# Designing a minibinder against RimI

The target is RimI from Arthrobacter, the acetylase of ribosomal protein S18.

Target sequence: MVPSFTLRPPLPSDVESLAVLHVRCWREAYGHLLPEEFFTEERLESRRRLWTMLTASAAAAPQGQTKAAQTIRVAEAAGEVVGFAGGGAPLDPEEAALGQNLSMLYLRQDFHGSGAGQALFDAVLPSGPAFLWVAKDNPRAQSFYRRNGFALDGTEDVLEDFGRITEARMVRR

Starting minibinder, 63 residues: MRAYLQDSDNGDPYVLFRKNGKVTKYLNLDTEEYKELPPNMTEDEAVEFIEKNEGVSLDVDYL

The site includes a target helix bearing R47, R49, L50 and M53, a patch from L91 to E94, and a largely acidic stretch from D157 to F162. All structures and outcomes here are predictions, with no affinity measurements behind them.

Each candidate adds binder mutations to the running best, initially the starting design.

## 1. What does F17→K + R18→V + V60→R do?

Predicted affinity decreases. Originally, binder F17 rests against target L91 and D92, R18 forms a salt bridge with target D157, and V60 meets target D161. The candidate cannot be placed reliably, so its new contacts are unknown.

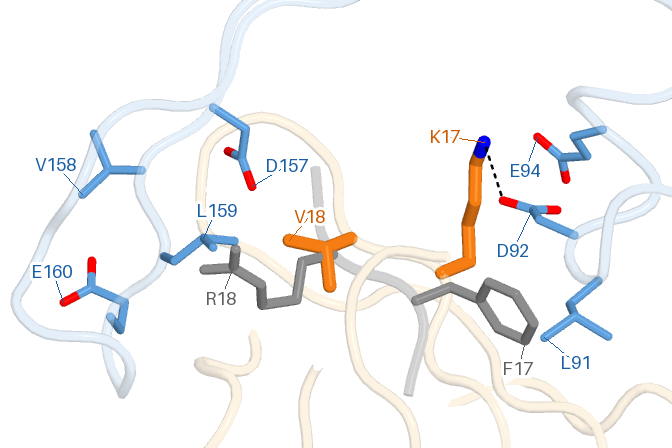
F17→K and R18→V near target L91, D92 and D157, with old side chains gray, new ones orange and target residues blue. Here and below, any dashes link polar atoms that lie close in one sampled model; a bond that most other predictions lack is treated as absent in the text.

## 2. How does M1→W + E32→D + D61→S fare?

Predicted binding is essentially unchanged. The binder shifts, and position 1 leaves target L159 and E167 for D92, E95 and W133. Binder position 61 trades polar bonds to target S46 and R47 for contact with L50, while D32 loses a faint contact with target K67. Gains may offset losses, and nothing is kept.

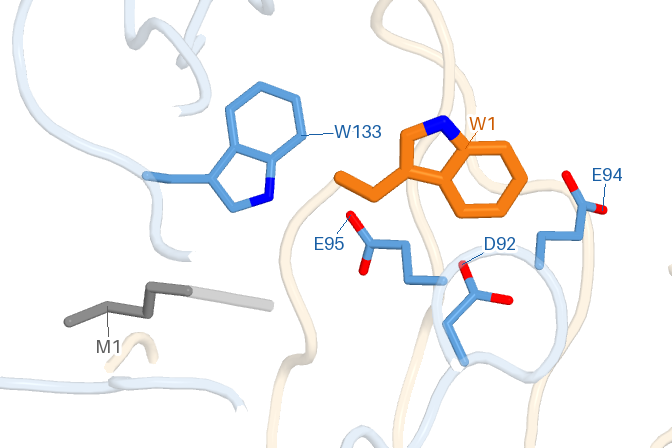
M1→W near target D92, E95 and W133, with the old binder overlaid on the new pose.

## 3. What follows from F17→E + R18→A?

This pair is predicted to weaken binding greatly, and no dependable pose emerges. Alanine cannot keep the salt bridge to target D157, while glutamate replaces a ring beside target L91 and D92 with a charge that D92 may repel. Either could be responsible.

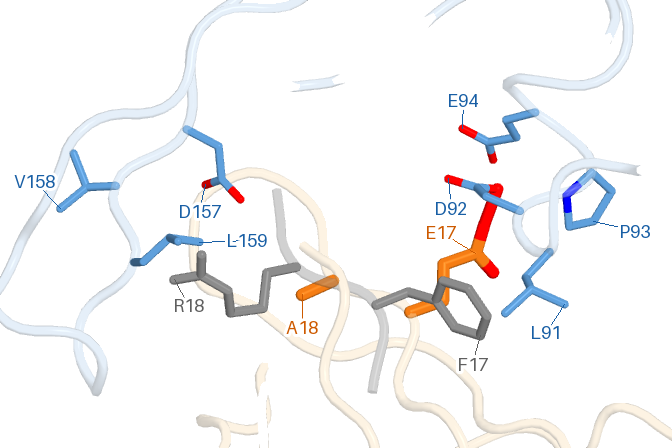
F17→E and R18→A near target L91, D92 and D157.

## 4. Does Y4→L + Q6→R + L29→M change the prediction?

The candidate performs about equally in silico and is not kept. Binder position 4 lets go of target L50 and M53, position 6 leaves target R49, and M29 only grazes target K67 and A68 instead of meeting L91. A new salt bridge from binder D61 to target R49 may compensate.

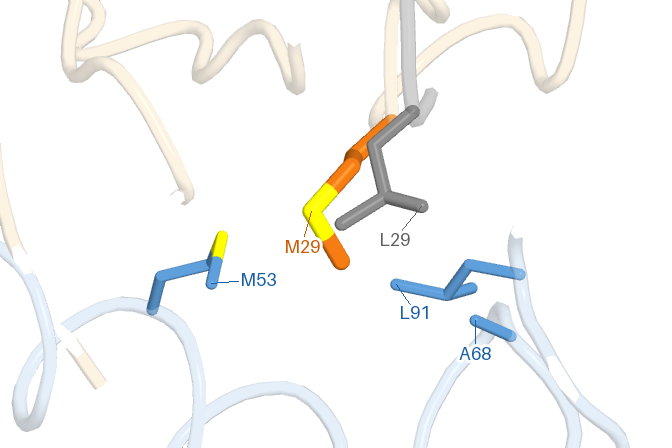
L29→M near target M53, A68 and L91.

## 5. What happens with Q6→D + L29→I?

Predicted affinity holds roughly level, so the starting design stays. Binder D6 makes no lasting contact with target R49 despite their opposite charges, and I29 exchanges target L91 for a light touch on A68. Neither original contact appears essential.

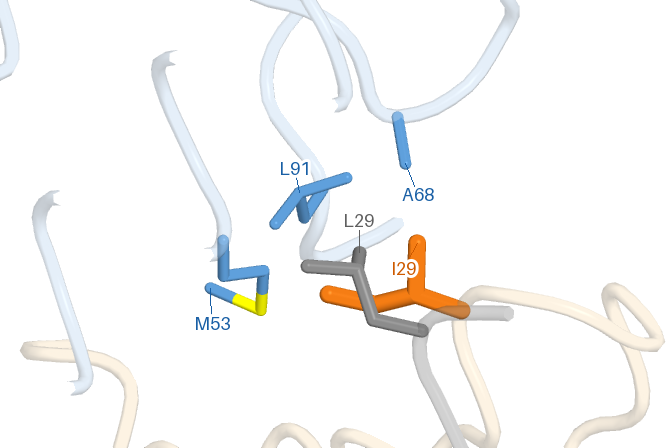
L29→I near target M53, A68 and L91.

## 6. How does D61→N + Y62→P + L63→T compare?

It is less likely to bind, by the model, and its placement is uncertain. The original binder tail bonds to target S46 and R47 through D61, covers target L159, D161 and F162 through Y62, and meets target L50 through L63. Changing all three may loosen it too much.

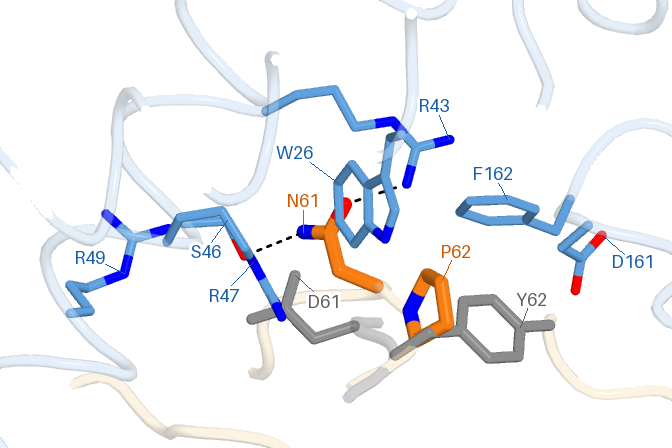
Y62→P and D61→N near target S46, R47, D161 and F162.

## 7. What is the effect of D59→N + Y62→P?

Modelled binding stays about the same, and neither mutation is kept. Binder N59 touches target R49 without the former salt bridge, and proline retains only a glancing contact with target F162. Binder D7 now pairs with target R49, perhaps making up the difference.

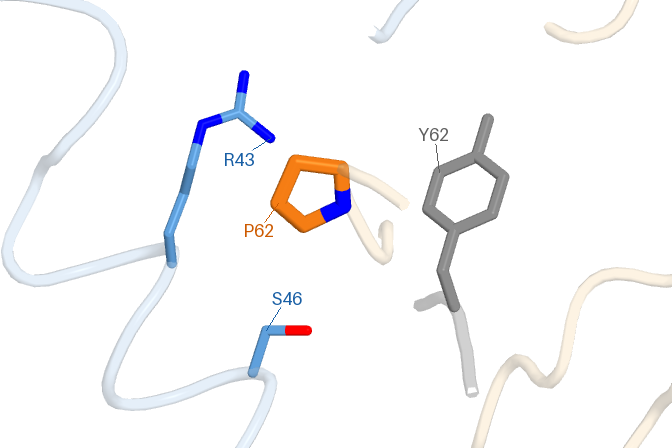
Y62→P near target R43 and S46, with the old binder overlaid on the new pose.

## 8. Where does D9→K + D61→L + Y62→P lead?

It roughly ties the running best in silico and is set aside. Binder L61 swaps polar bonds for packing against target W26, F38 and R43, which may offset P62 retaining only target F162. Binder position 9, previously free, just brushes target R49.

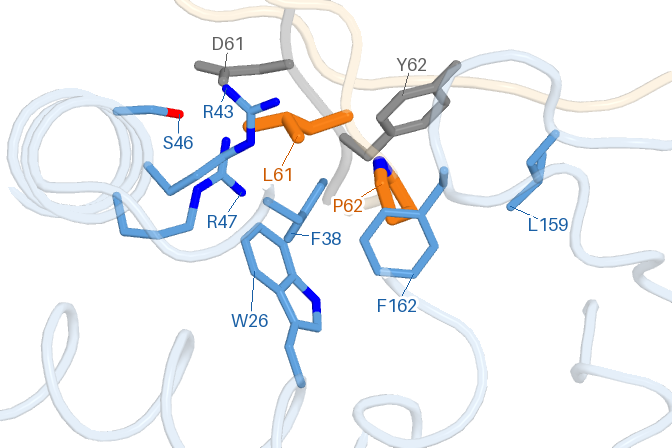
Y62→P and D61→L near target W26, F38, R43 and F162.

## 9. What does E32→R + D61→L + L63→T do?

Predicted affinity increases, and this becomes the running best. Binder R32 hydrogen-bonds to the backbone of target K67, which glutamate only grazed. Binder L61 gives up target S46 and R47 for nonpolar L50, while T63 keeps target L50 and adds a backbone hydrogen bond to target H22. Hydrophobic packing and new bonds plausibly cooperate, but no mutation is isolated.

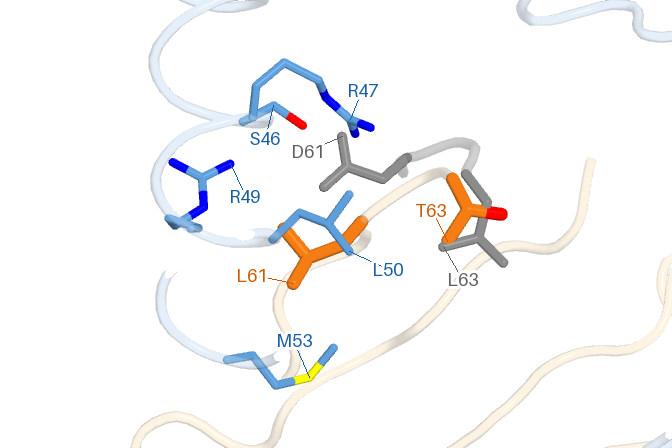
D61→L and L63→T near target S46, R47 and L50.

## 10. How does Q6→F + R18→F + K25→F fare?

It underperforms badly in silico, with no trustworthy pose. In the running best, Q6 touches target M53, R18 pairs with target D157, and K25 pairs with target D92 and E94. Phenylalanine cannot form salt bridges, so it probably suits these acidic patches poorly.

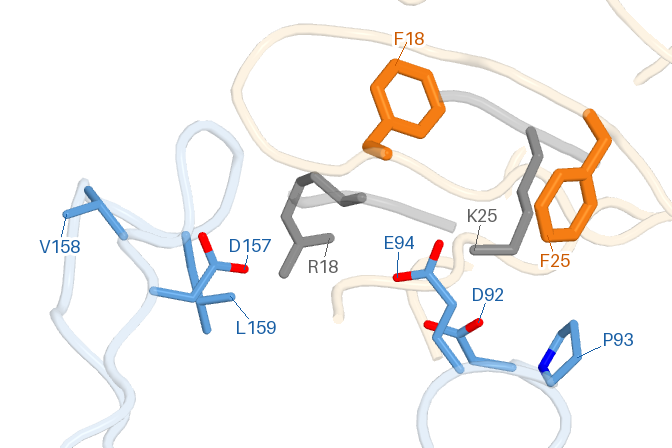
K25→F and R18→F near target D92, E94 and D157.

## 11. What follows from V23→I + Y62→P?

The pair is predicted to impair binding. Binder position 23 stays off the target, and P62 keeps the backbone bond to target R47 while meeting F162. However, binder L61 loses target L50 and binder K25 loses target P93. Rigid proline may fit this revised tail poorly, although candidates 7 and 8 tolerate it.

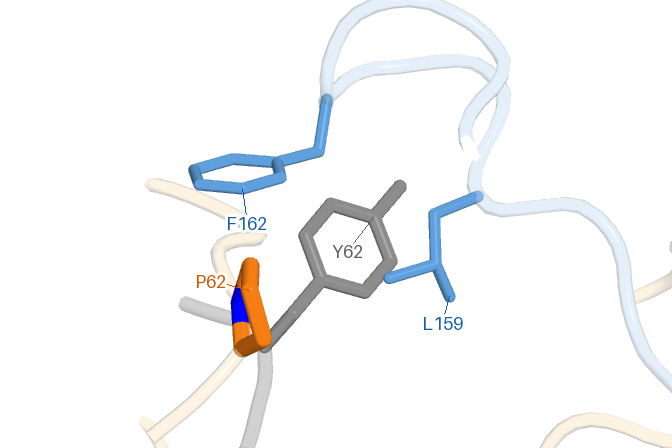
Y62→P near target L159 and F162, with the old binder overlaid on the new pose.

## 12. What happens with R2→Y + L61→R?

Binding becomes less likely, by the model. Binder position 2 trades a salt bridge with target E95 for contact with L91. Binder R61 leaves target L50 and only skims S46 and R49, possibly repelled by that helix's arginines. Salt bridges to target D157 and R49 also disappear.

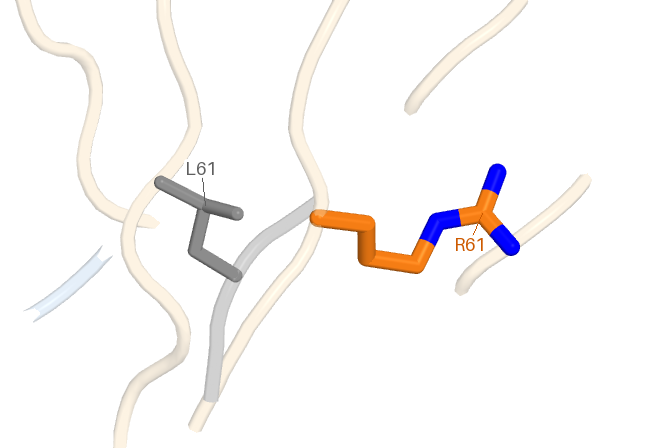
L61→R, with the old binder overlaid on the new pose and no target residue near enough to draw.

## 13. How does R32→E + S57→N + L61→D compare?

Predicted affinity decreases. Binder D61 regains target S46 and R47 at the expense of L50, and the bonds to target K67 and H22 vanish. Binder position 57 stays uninvolved. Since T63 remains, this suggests that R32, L61 or both contribute to candidate 9's gain.

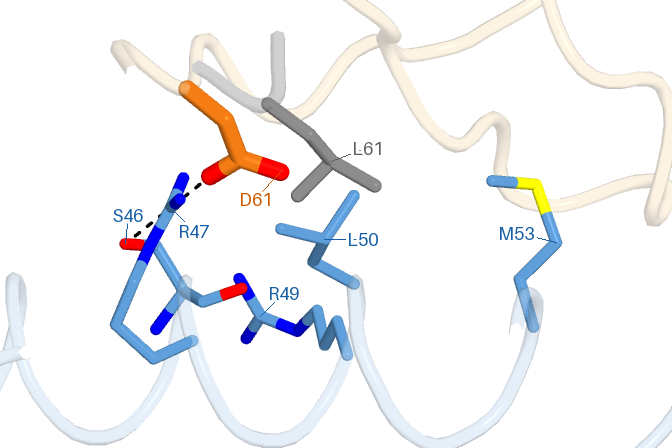
L61→D near target S46, R47 and L50.

## 14. Does R2→I + T24→V change the prediction?

Predicted affinity hardly moves, so candidate 9 stays. Binder position 2 loses its salt bridge to target E95 without finding another partner, and position 24 has no lasting contact either way. That bridge appears dispensable.

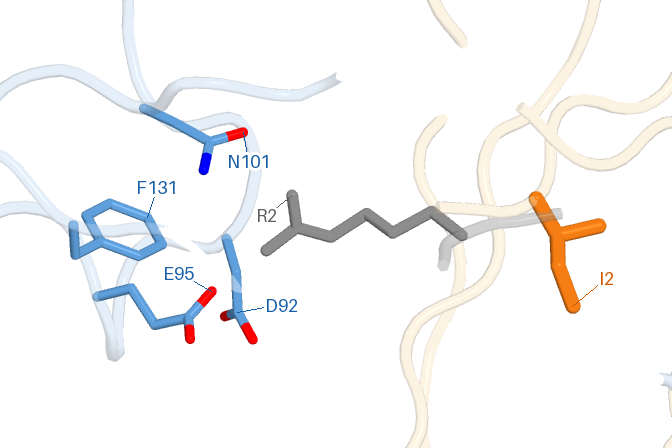
R2→I near target D92, E95, N101 and F131.

## 15. What is the effect of Y34→M + Y62→I?

This candidate underperforms in silico. Binder M34 still meets target P93 but lacks tyrosine's hydroxyl, and the hydrogen bond to the target L91 backbone is lost. Binder I62 preserves the backbone bond to target R47, making position 34 the likelier cause.

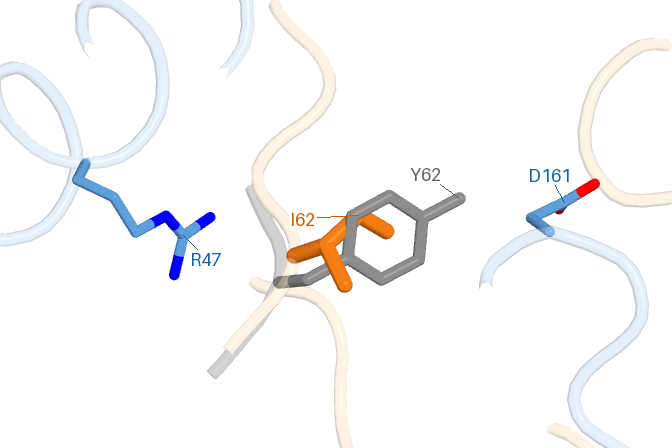
Y62→I near target R47 and D161.

## 16. Where does V15→Q + Y34→I lead?

The mutations are predicted to weaken binding. Binder I34 keeps target P93 but again loses the bond to target L91. Binder Q15 touches that leucine as valine did, though its polar amide may be a poorer match.

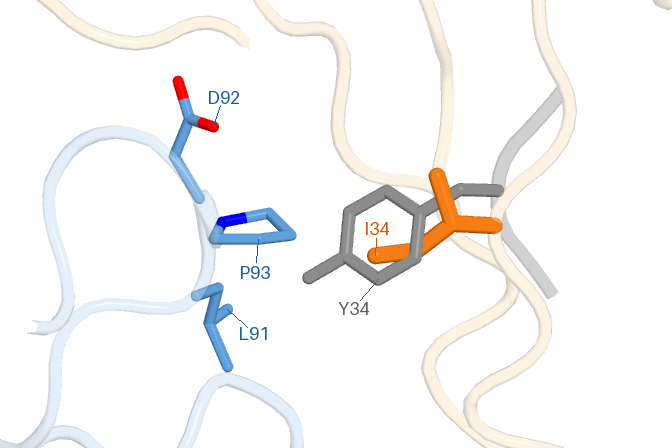
Y34→I near target L91, D92 and P93.

## 17. What does R2→I + A3→T do?

It outperforms the running best by a wide margin in silico and replaces it. Binder I2 leaves target E95 to nestle against Q70, L91 and S103. Binder Y4 gains target L50 and L54, although R18 loses target D157.

Binder position 3 has no steady contact before or after, yet R2→I brings no gain in candidate 14. Threonine, which favors strands, may help seat its neighbors, or T24→V may have masked a benefit.

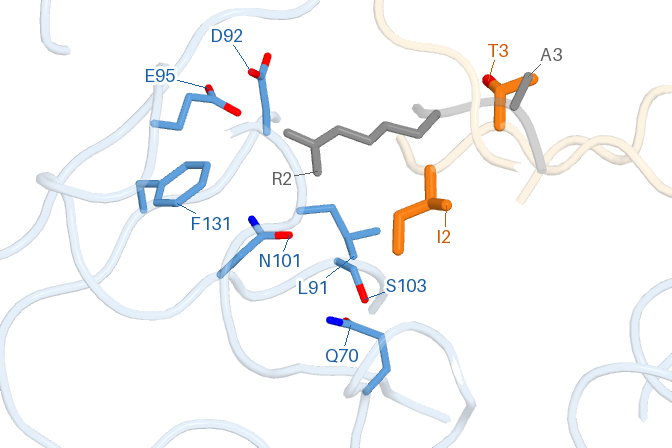
R2→I and A3→T near target Q70, L91, E95 and S103.

## 18. How does Y34→M + E43→Y fare?

Predicted affinity decreases sharply. Binder Y43 stays against target D161 and removes a like-charge pairing, but M34 loses the bond to target L91 while keeping P93. Bonds to target E167 and Y106 also disappear. Losing Y34 plausibly matters again, though E43→Y may share the blame.

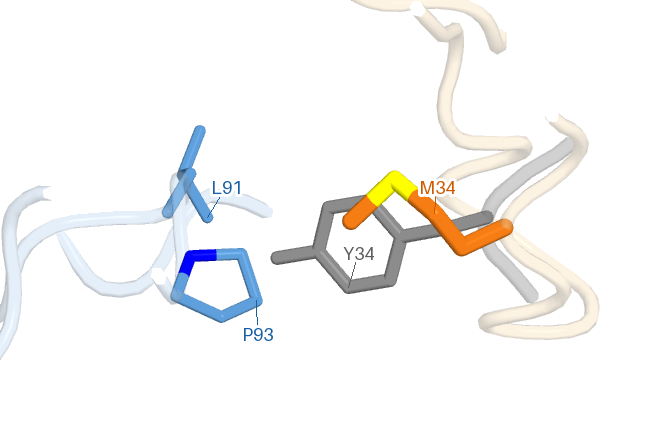
Y34→M near target L91 and P93.

## What this target wants

The best design overall is candidate 17, carrying R2→I + A3→T + E32→R + D61→L + L63→T. By the model, it is far more likely to bind than the start.

Final sequence: MITYLQDSDNGDPYVLFRKNGKVTKYLNLDTREYKELPPNMTEDEAVEFIEKNEGVSLDVLYT

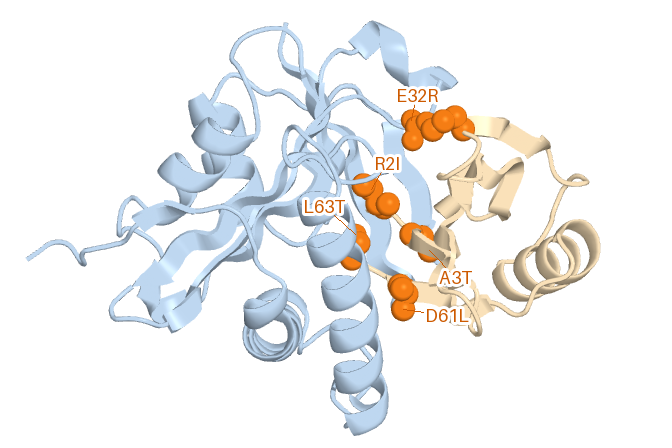
The final complex, with the target pale blue, the binder pale orange and side chains that differ from the start as orange spheres.

Around target L91, the predictions favor nonpolar binder residues: I2 (together with T3), V15 and F17. They also favor binder Y34, whose ring meets target P93 while its hydroxyl can bond to the L91 backbone. Binder K25 complements target D92 and E94, and binder R32 reaches the backbone of target K67. Near target L50, the favored binder residues are aromatic Y4, hydrophobic L61 and small T63, with aromatic Y62 against target W26, F38 and F162.

The predictions discourage replacing binder Y34, changing F17 and R18 together, removing positive charges that face the acidic patches, or giving the revised tail a charge at 61 or proline at 62. Each preference is inferred from combined mutations and may depend on its neighbors.